# Fitting a nanobody to a Lentilactobacillus GNAT family acetyltransferase

This site on a GNAT family acetyltransferase from Lentilactobacillus posed a mixed chemical problem. Leucines and isoleucines from its helices and strands lay close to many aspartates and glutamates, so a binder had to cover greasy surface without stranding carboxylates away from water or a polar partner.

Target sequence: MAEVNIRVAEPEDAKDILNLLRQLETESDTFLVDADLSQITAEMEAHQIELINQTRTNFLGVAEYDGQLIGIVTVDEVDQNGEVGIAVLNEFQQNGIATALLDMSIDWAENYSQLTELILSVYVDNIAAVKLYRNFNFEVIATVSAKRAQYQMKRQLKKA

Starting nanobody sequence: QVQLVESGGGLVQAGGSLRLSCAASGFTSKYARIGWYRQAPGKEREFVAAIRWSDGITYYADSVKGRFTISRDNAKNTVYLQMNSLKPEDTAVYYCAVRRREIPLGFWSDAYWGQGTQVTVSS

The predicted pose of the binder on its target:
């Protein structure tokens, strides 16, 4: 098997990240992009990646396989919480990629960030993702009832 | 341009309830986070609750969890804060705020703030 490379995103990844997000929007019903992708250029996203990499509040990581980006992890600070988002392309799921992305993001959050806790939302019926987050010590703090119910989950960060 | 109109503040005895409203306009609702913050005299403004417009996910400060409920009416672009079991410590000016995200995987904007509504909880 070619190796999956779990790494921090760089500004030169911007075009490939936008393409990954567009593909995730069409094939995933568990990952939400909180922006209008139709108005975003690679130059705009590259600038954001550069700024993100200078912060202690935000993180952007990617999984790369054979020159293709196949997964993404984000930690985005809002109101002192780090919100986590993870997605992996359907073809590459069930290979431990989401686990590796989450592990990298938590390592960053504990050792390099100013954050003290992480929060996320996950569909209740996404059994695999719920199990993954529990294994990383996220705990359910709320259930949001809607057309498709979601758990909110939180964990505290152990700071060095 | 974002406009926020707040209402529902007032004086209430401890153990009572109030419902705050925030009518918001001038933003793209899918990419917004609308919430409530409060500021007591001599203290910094603190987060109370928020709702993510795209999917209705709610967020609460630990100090209000279980007592306060944030909700929305999408048709009216209005966010509500139902405050139950009020304590004197909840006395503050309550601000409605909206934040937007315009670039994927980027930063949330600085908040657009309402003018605030006073909540006073007497013992």
């Amino acid at each position: 098997m070619a190796e999956v490379n779990i790494r921090v995103a760089e500004p030169e990844d911007a075009k490939d990240i936008l393409n990954l997000l567009r593909q995730l929007e069409t094939e995933s019903d568990t990952f939400l992009v909180d922006a209008d992708l139709s108005q975003i250029t690679a130059e705009m996203e590259a600038h954001q990646i550069e700024l993100i990499n200078q912060t202690r509040t935000n993180f952007l990581g990617v999984a790369e396989y054979d020159g293709q980006l196949i997964g993404i992890v984000t930690v985005d600070e809002v109101d002192q919480n780090g919100e986590v988002g993870i997605a992996v392309l359907n073809e590459f799921q069930q290979n431990g990629i989401a686990t590796a992305l989450l592990d990298m993001s938590i390592d960053w959050a504990e050792n390099y960030s100013q954050l003290t806790e992480l929060i996320l939302s996950v569909y209740v019926d996404n059994i695999a993702a719920v199990k993954l987050y529990r294994n990383f010590n996220f705990e359910v703090i709320a259930t949001v009832s809607a057309k498709r119910a979601q758990y909110q989950m939180k964990r505290q960060l152990k700071k060095a | 341009q974002v406009q926020l109109v707040e209402s529902g503040g007032g004086l209430v005895q401890a153990g009572g309830s109030l419902r705050l409203s925030c009518a918001a306009s001038g933003f793209t609702s899918k990419y917004a986070r609308i919430g409530w913050y409060r500021q007591a005299p001599g203290k910094e403004r603190e987060f109370v609750a928020a709702i993510r417009w795209s999917d209705g996910i709610t967020y609460y400060a630990d100090s209000v969890k279980g007592r306060f409920t944030i909700s929305r009416d999408n048709a009216k672009n209005t966010v509500y804060l139902q405050m139950n079991s009020l304590k004197p410590e909840d006395t503050a000016v309550y601000y409605c705020a909206v934040r937007r995200r315009e670039i994927p995987l980027g930063f949330w904007s600085d908040a657009y703030w309402g003018q605030g509504t006073q909540v006073t909880v007497s013992s």

All structures and binding changes described here came from computational prediction, not from laboratory measurement. Each variant was made from the best design up to that point, called the baseline.

In the starting model, the binder's CDR3 lay against the target's helices and nearby strands, CDR2 ran along the strands, and CDR1 met acidic loops.

## Y31G

Taken on its own, Y31G was predicted to favor binding. In CDR1, the tyrosine had rested against the target's D34, A35 and D36. Glycine instead hydrogen-bonded to D34 through its backbone, and binder K30 settled against A35, although binder P104 left target L37. Removing the ring probably let the main chain approach this loop. The variant became the baseline.

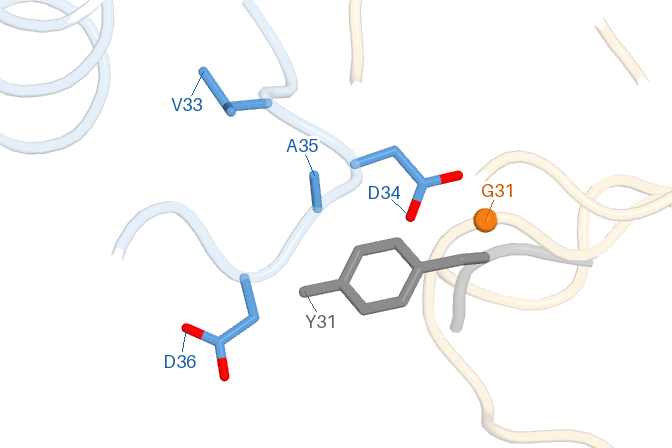
Y31G beside target V33, D34, A35 and D36, with the old side chain in gray, the new residue in orange and target residues in blue. These views use one predicted model apiece and draw its polar contacts as dashes; some don't hold up in repeat predictions, and the text doesn't count them.

## R101S/G106E

In silico, the R101S/G106E variant's predicted affinity fell far below the baseline's. In CDR3, R101 had formed a salt bridge with target D76, while G106 had grazed the target's Q48, I52, N58 and D76. The variant could not be placed reliably. Removing a positive charge and adding a negative one near D76 were both plausible causes, and neither mutation was kept.

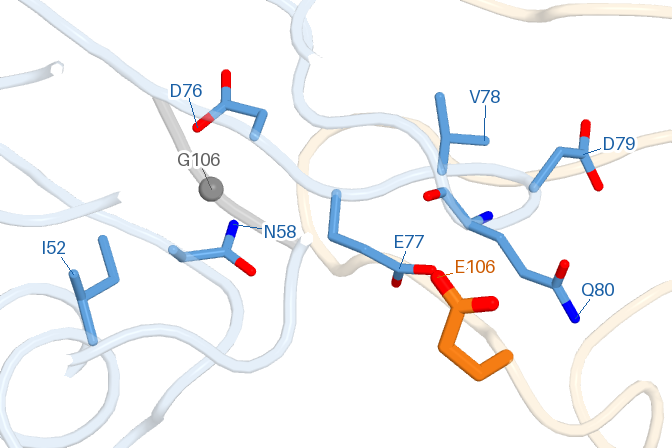
G106E overlaid on the earlier design's pose, near target I52, N58 and D76.

## R101N

With R101N, the binder was expected to hold the target far less avidly, and the baseline stood. No dependable pose emerged. Asparagine is short and neutral, so this single mutation suggested that position 101 needed a positive charge within reach of target D76.

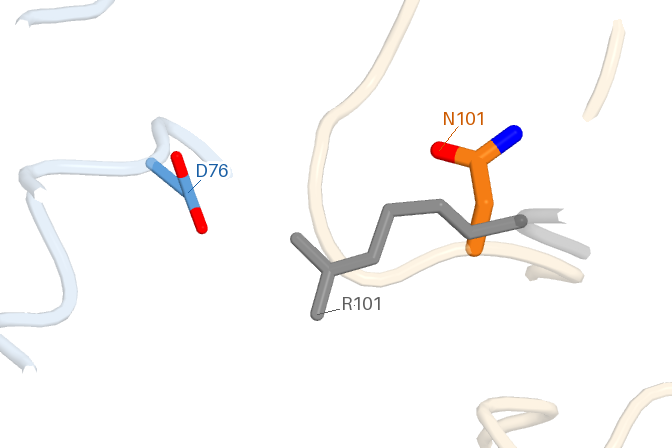
R101N overlaid on the earlier design's pose, with target D76.

## L105F

By itself, L105F appeared binding-neutral in the prediction. This CDR3 leucine had sat among the target's L21, L60, I72 and T74. Phenylalanine exchanged L60 for target F31 and kept the rest, apparently trading one hydrophobic fit for an equivalent one. Leucine stayed.

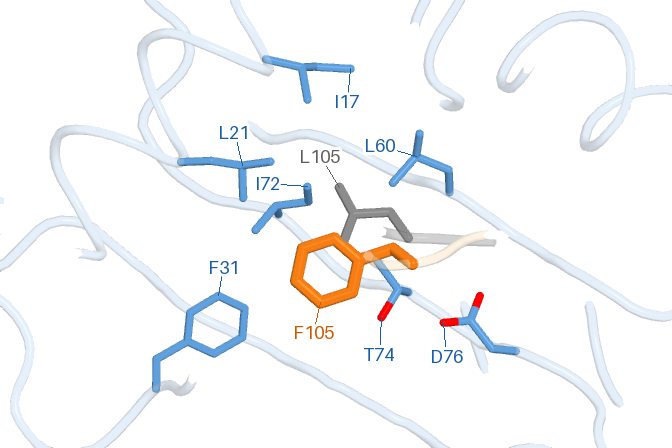
L105F among target L21, F31, L60, I72 and T74.

## R33Y

The R33Y variant's computed affinity dropped sharply relative to the baseline. The CDR1 arginine had lain against target V78 and paired with target D79, whereas the variant had no trustworthy pose. Tyrosine could offer packing but no positive charge, which probably explained the loss. Arginine was retained.

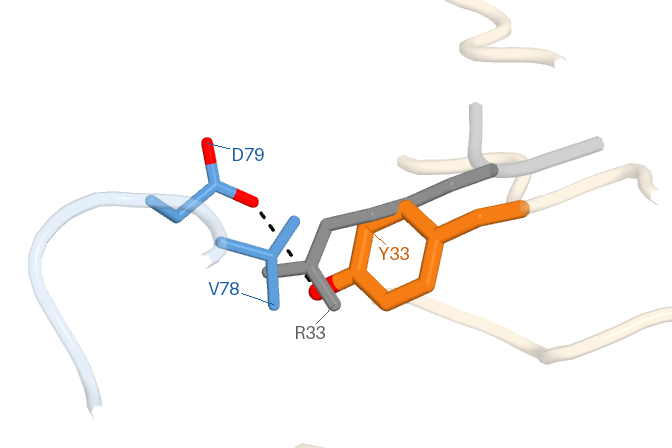
R33Y beside target V78 and D79.

## R52H

With R52H, the binder was predicted to bind much as before. In CDR2, arginine had touched target L32 and formed a salt bridge with target E83, which histidine only brushed. Binder Y59 also lost its hydrogen bond to E83, but binder R33 took up pairing with that carboxylate, perhaps compensating. The mutation was not adopted.

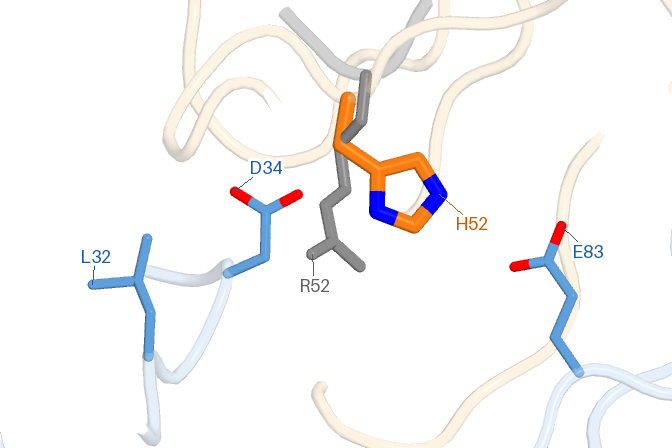
R52H near target L32, D34 and E83.

## T58N/F107V

Taken as a pair, T58N/F107V was predicted to disfavor binding. Position 58 in CDR2 kept its backbone hydrogen bond to target Q152. In CDR3, F107 had covered the target's Q48, L51, I52, T55 and N58, while valine kept only I52 and a backbone hydrogen bond to Q48. Among other shifts, binder R33 lost its salt bridge to target D79. Reduced coverage of the helix was a likely cause, though neither mutation was tested alone. Both were dropped.

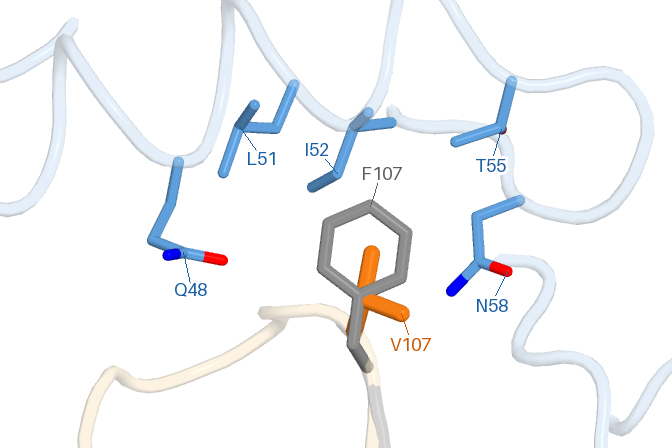
F107V against target Q48, L51, I52, T55 and N58.

## L105E

In silico, the L105E variant's expected affinity declined steeply, and it was discarded. Leucine had nestled against the target's L21, L60, I72 and T74, but glutamate yielded no credible pose. Burying a carboxylate in this largely nonpolar pocket, with target acids nearby, was probably too costly.

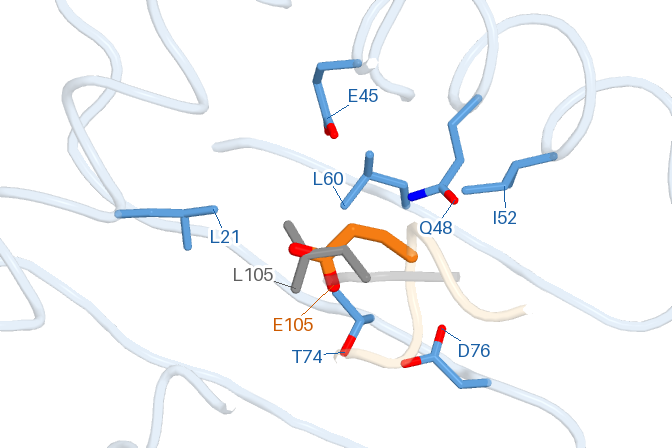
L105E overlaid on the earlier design's pose, among target L21, E45, L60, T74 and D76.

## W108F

With W108F, the binder was modelled as binding less avidly. Either ring at this CDR3 position leaned on target V78, so the direct contacts did not explain the result. Elsewhere, binder R33 switched from target D79 to E83, hinting at an indirect effect. Tryptophan stayed.

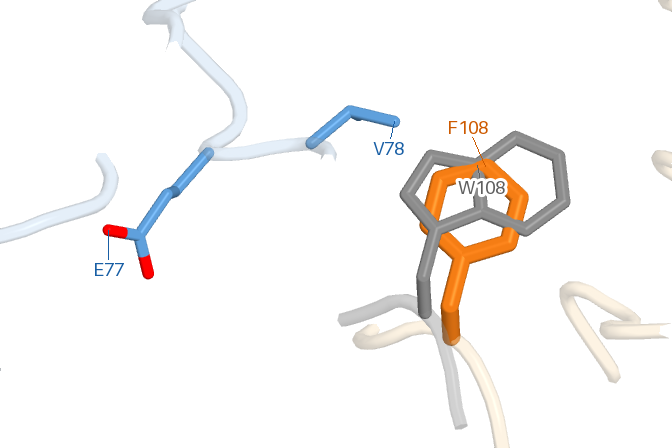
W108F beside target E77 and V78.

## I57M/R101K

Together, I57M/R101K appeared to favor binding in the prediction. In CDR2, methionine kept isoleucine's contacts with the target's S121, V144 and Q150 and also reached Q152, while lysine preserved the salt bridge to target D76. The binder's R33, R52 and D55 gained polar contacts with target E83, S121 and Q150, respectively. A flexible side chain may have fitted the strand surface better, but the credit could not be divided. Both mutations entered the baseline.

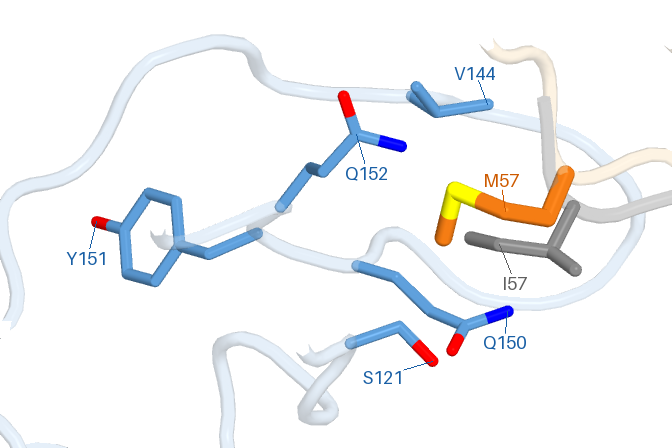
I57M against target S121, V144, Q150 and Q152.

## M57L/Y59D

The M57L/Y59D variant's computed affinity declined relative to the new baseline. Leucine lost touch with target V144 and Q150. Nearby in CDR2, Y59 had rested on target E83, whereas aspartate hydrogen-bonded to target N81. Either the reduced packing or an added acid near E83 could have been responsible, and the pair was set aside.

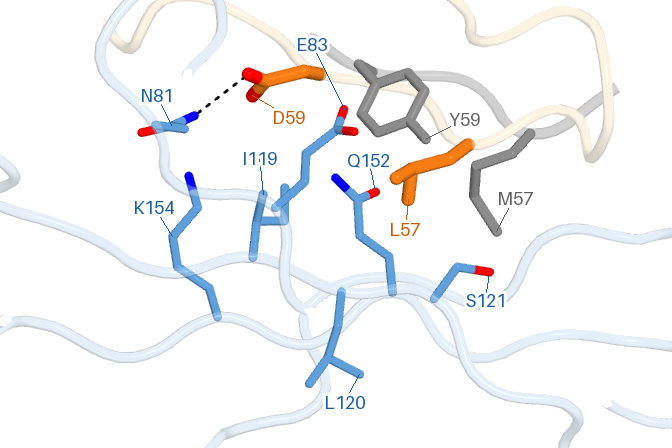
M57L/Y59D near target N81, E83, S121 and Q152.

## G31F/K101R

With G31F/K101R, the binder was expected to bind less avidly, so the baseline held. Arginine maintained the salt bridge to target D76. Phenylalanine lay on the target's D34, A35 and D36 as the original tyrosine had, giving up glycine's backbone hydrogen bond, while binder K30 lost target A35 and binder R33 lost target D79. The earlier Y31G result pointed toward the ring, without excluding a contribution from K101R.

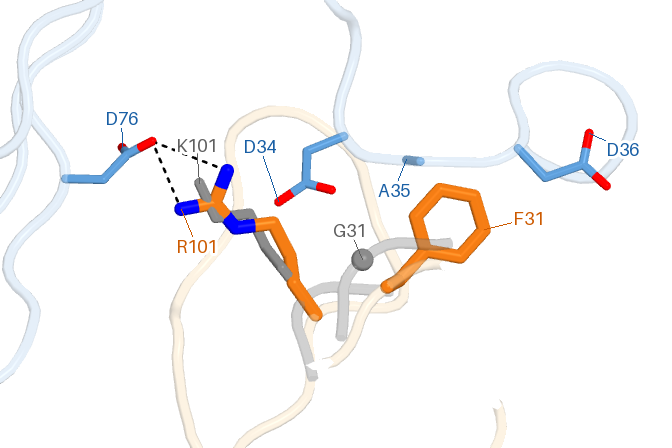
G31F/K101R with target D34, A35, D36 and D76.

## M57K/L105N

In combination, M57K/L105N was predicted to disfavor binding strongly. Lysine paired with target E83 and hydrogen-bonded to S121, but abandoned V144, Q150 and Q152. Asparagine hydrogen-bonded to target E45 and still touched L60, but lost L21 and I72. Binder R33 also came away from target V78 and D79. The new polar contacts apparently could not repay the lost packing, and neither mutation was kept.

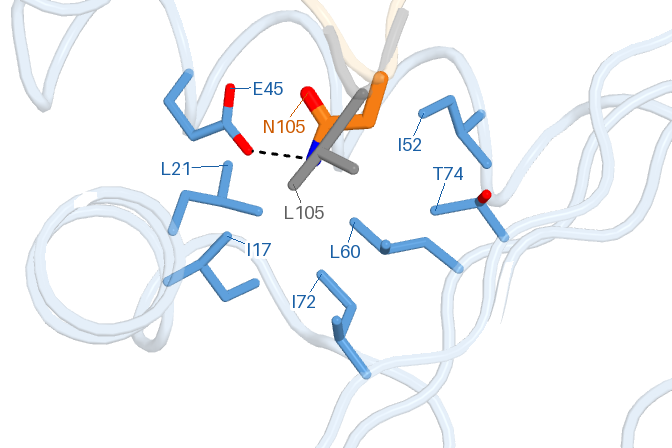
L105N among target L21, E45, L60 and I72.

## G56W/P104V

In silico, the G56W/P104V variant's predicted affinity fell below the baseline's. In CDR2, glycine had skimmed target V144, and tryptophan reached target A146. In CDR3, valine added the target's L21 and L37 to proline's contacts with A35 and I40. These gains did not explain the decline, although glycine and proline may have supported their loops' shapes. Both original residues stayed.

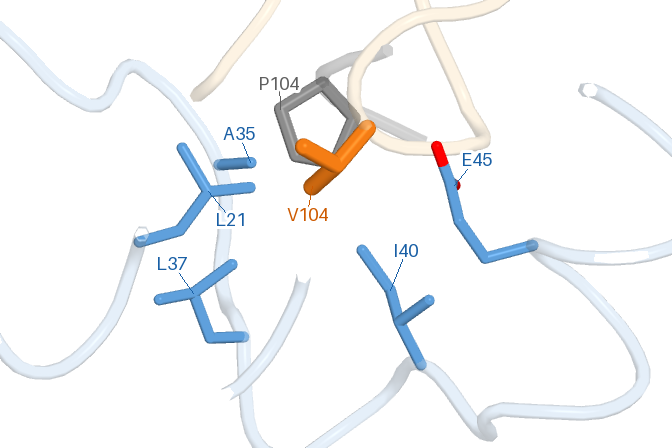
P104V near target L21, A35, L37 and I40.

## G31F/G106L

With G31F/G106L, the binder was predicted to bind far less avidly. Phenylalanine again replaced the backbone hydrogen bond to target D34 with packing along that loop, and binder S54 also lost its bond to D34. Leucine pressed against target Q48, where glycine had made only glancing contact. Position 106 may have had little room for a side chain, though its effect was not isolated. The pair was discarded.

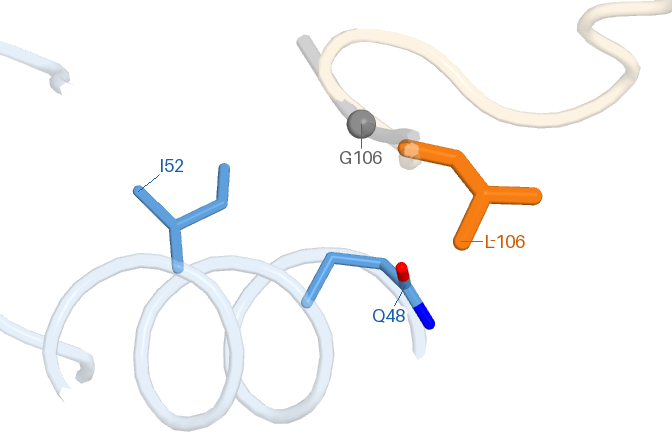
G106L beside target Q48 and I52.

## L105Y

Taken alone, L105Y appeared to favor binding in the model. Leucine had contacted the target's L21, E45, L60 and I72. Tyrosine gave up I72 but added I17, Q48, I49, I52 and T74, hydrogen-bonding to E45 and, through its backbone, to Q48. Binder G106 gained a backbone hydrogen bond to target N58, while binder R99 lost its salt bridge to target D79.

Phenylalanine had been neutral on an earlier baseline, and variants carrying glutamate or asparagine had fared badly. The benefit therefore probably came from combining a ring that filled the pocket with a hydroxyl suited to a carboxylate. This variant became the baseline.

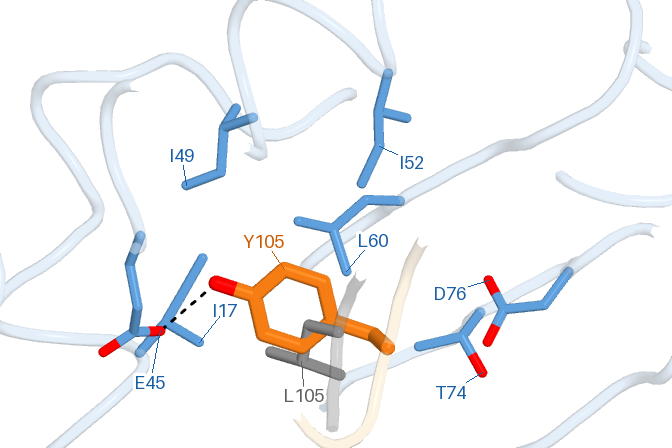
L105Y among target I17, E45, I49, I52, L60 and T74.

## R52H revisited

The R52H variant's computed affinity was on par with the baseline's. Histidine surrendered arginine's salt bridge to target E83 and its hydrogen bond to target S121. Binder R33 once more paired with E83, supporting the idea that it could stand in. Arginine remained.

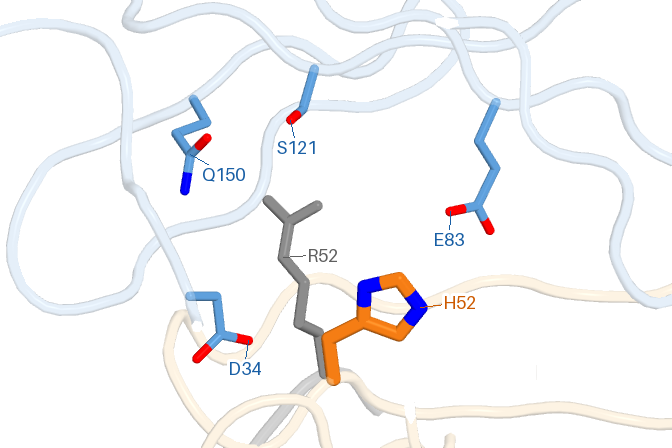
R52H near target D34, E83, S121 and Q150.

## Y31G/I57M/R101K/L105Y

The best design overall carried Y31G/I57M/R101K/L105Y. It was predicted to bind far better than the starting nanobody, with a confidently modelled interface.

Final sequence: QVQLVESGGGLVQAGGSLRLSCAASGFTSKGARIGWYRQAPGKEREFVAAIRWSDGMTYYADSVKGRFTISRDNAKNTVYLQMNSLKPEDTAVYYCAVRRKEIPYGFWSDAYWGQGTQVTVSS

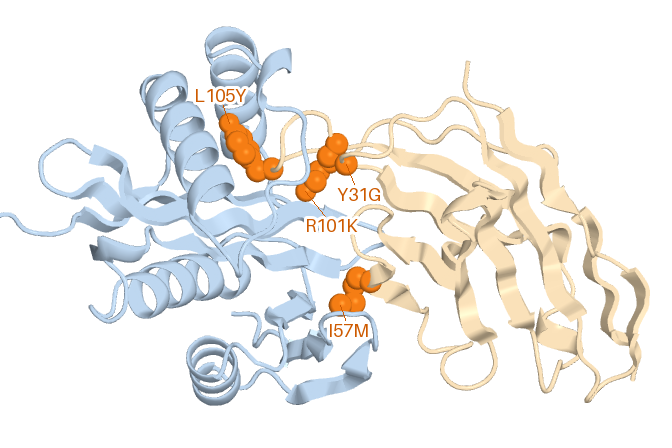
The final complex, with the target in pale blue, the binder in pale orange and side chains that differ from the start as orange spheres.

## What the predictions favored

The predictions favored a hydrophobic CDR3 core flanked by positive charges. Tyrosine suited binder position 105 best among the residues tried, filling the pocket around target L21 and L60 while bonding to target E45. The binder's I103, P104, F107 and W108 covered the surrounding surface. Binder position 101 called for lysine or arginine opposite target D76, and position 33 for arginine near target D79, whereas position 52 tolerated histidine. Glycine was preferred at binder position 31, and methionine at 57 was favored in company with K101.

The changes to avoid in the binder were removing the charge at 33 or 101, placing an acid at 105, putting a ring at 31 and shrinking W108. Paired mutations also argued, less conclusively, against shrinking F107, introducing K57, D59 or N105, and replacing G56, P104 or G106. Extra contacts alone did not ensure better predicted binding, and the improved variants all added theirs while keeping the hydrophobic core and the salt bridge to target D76.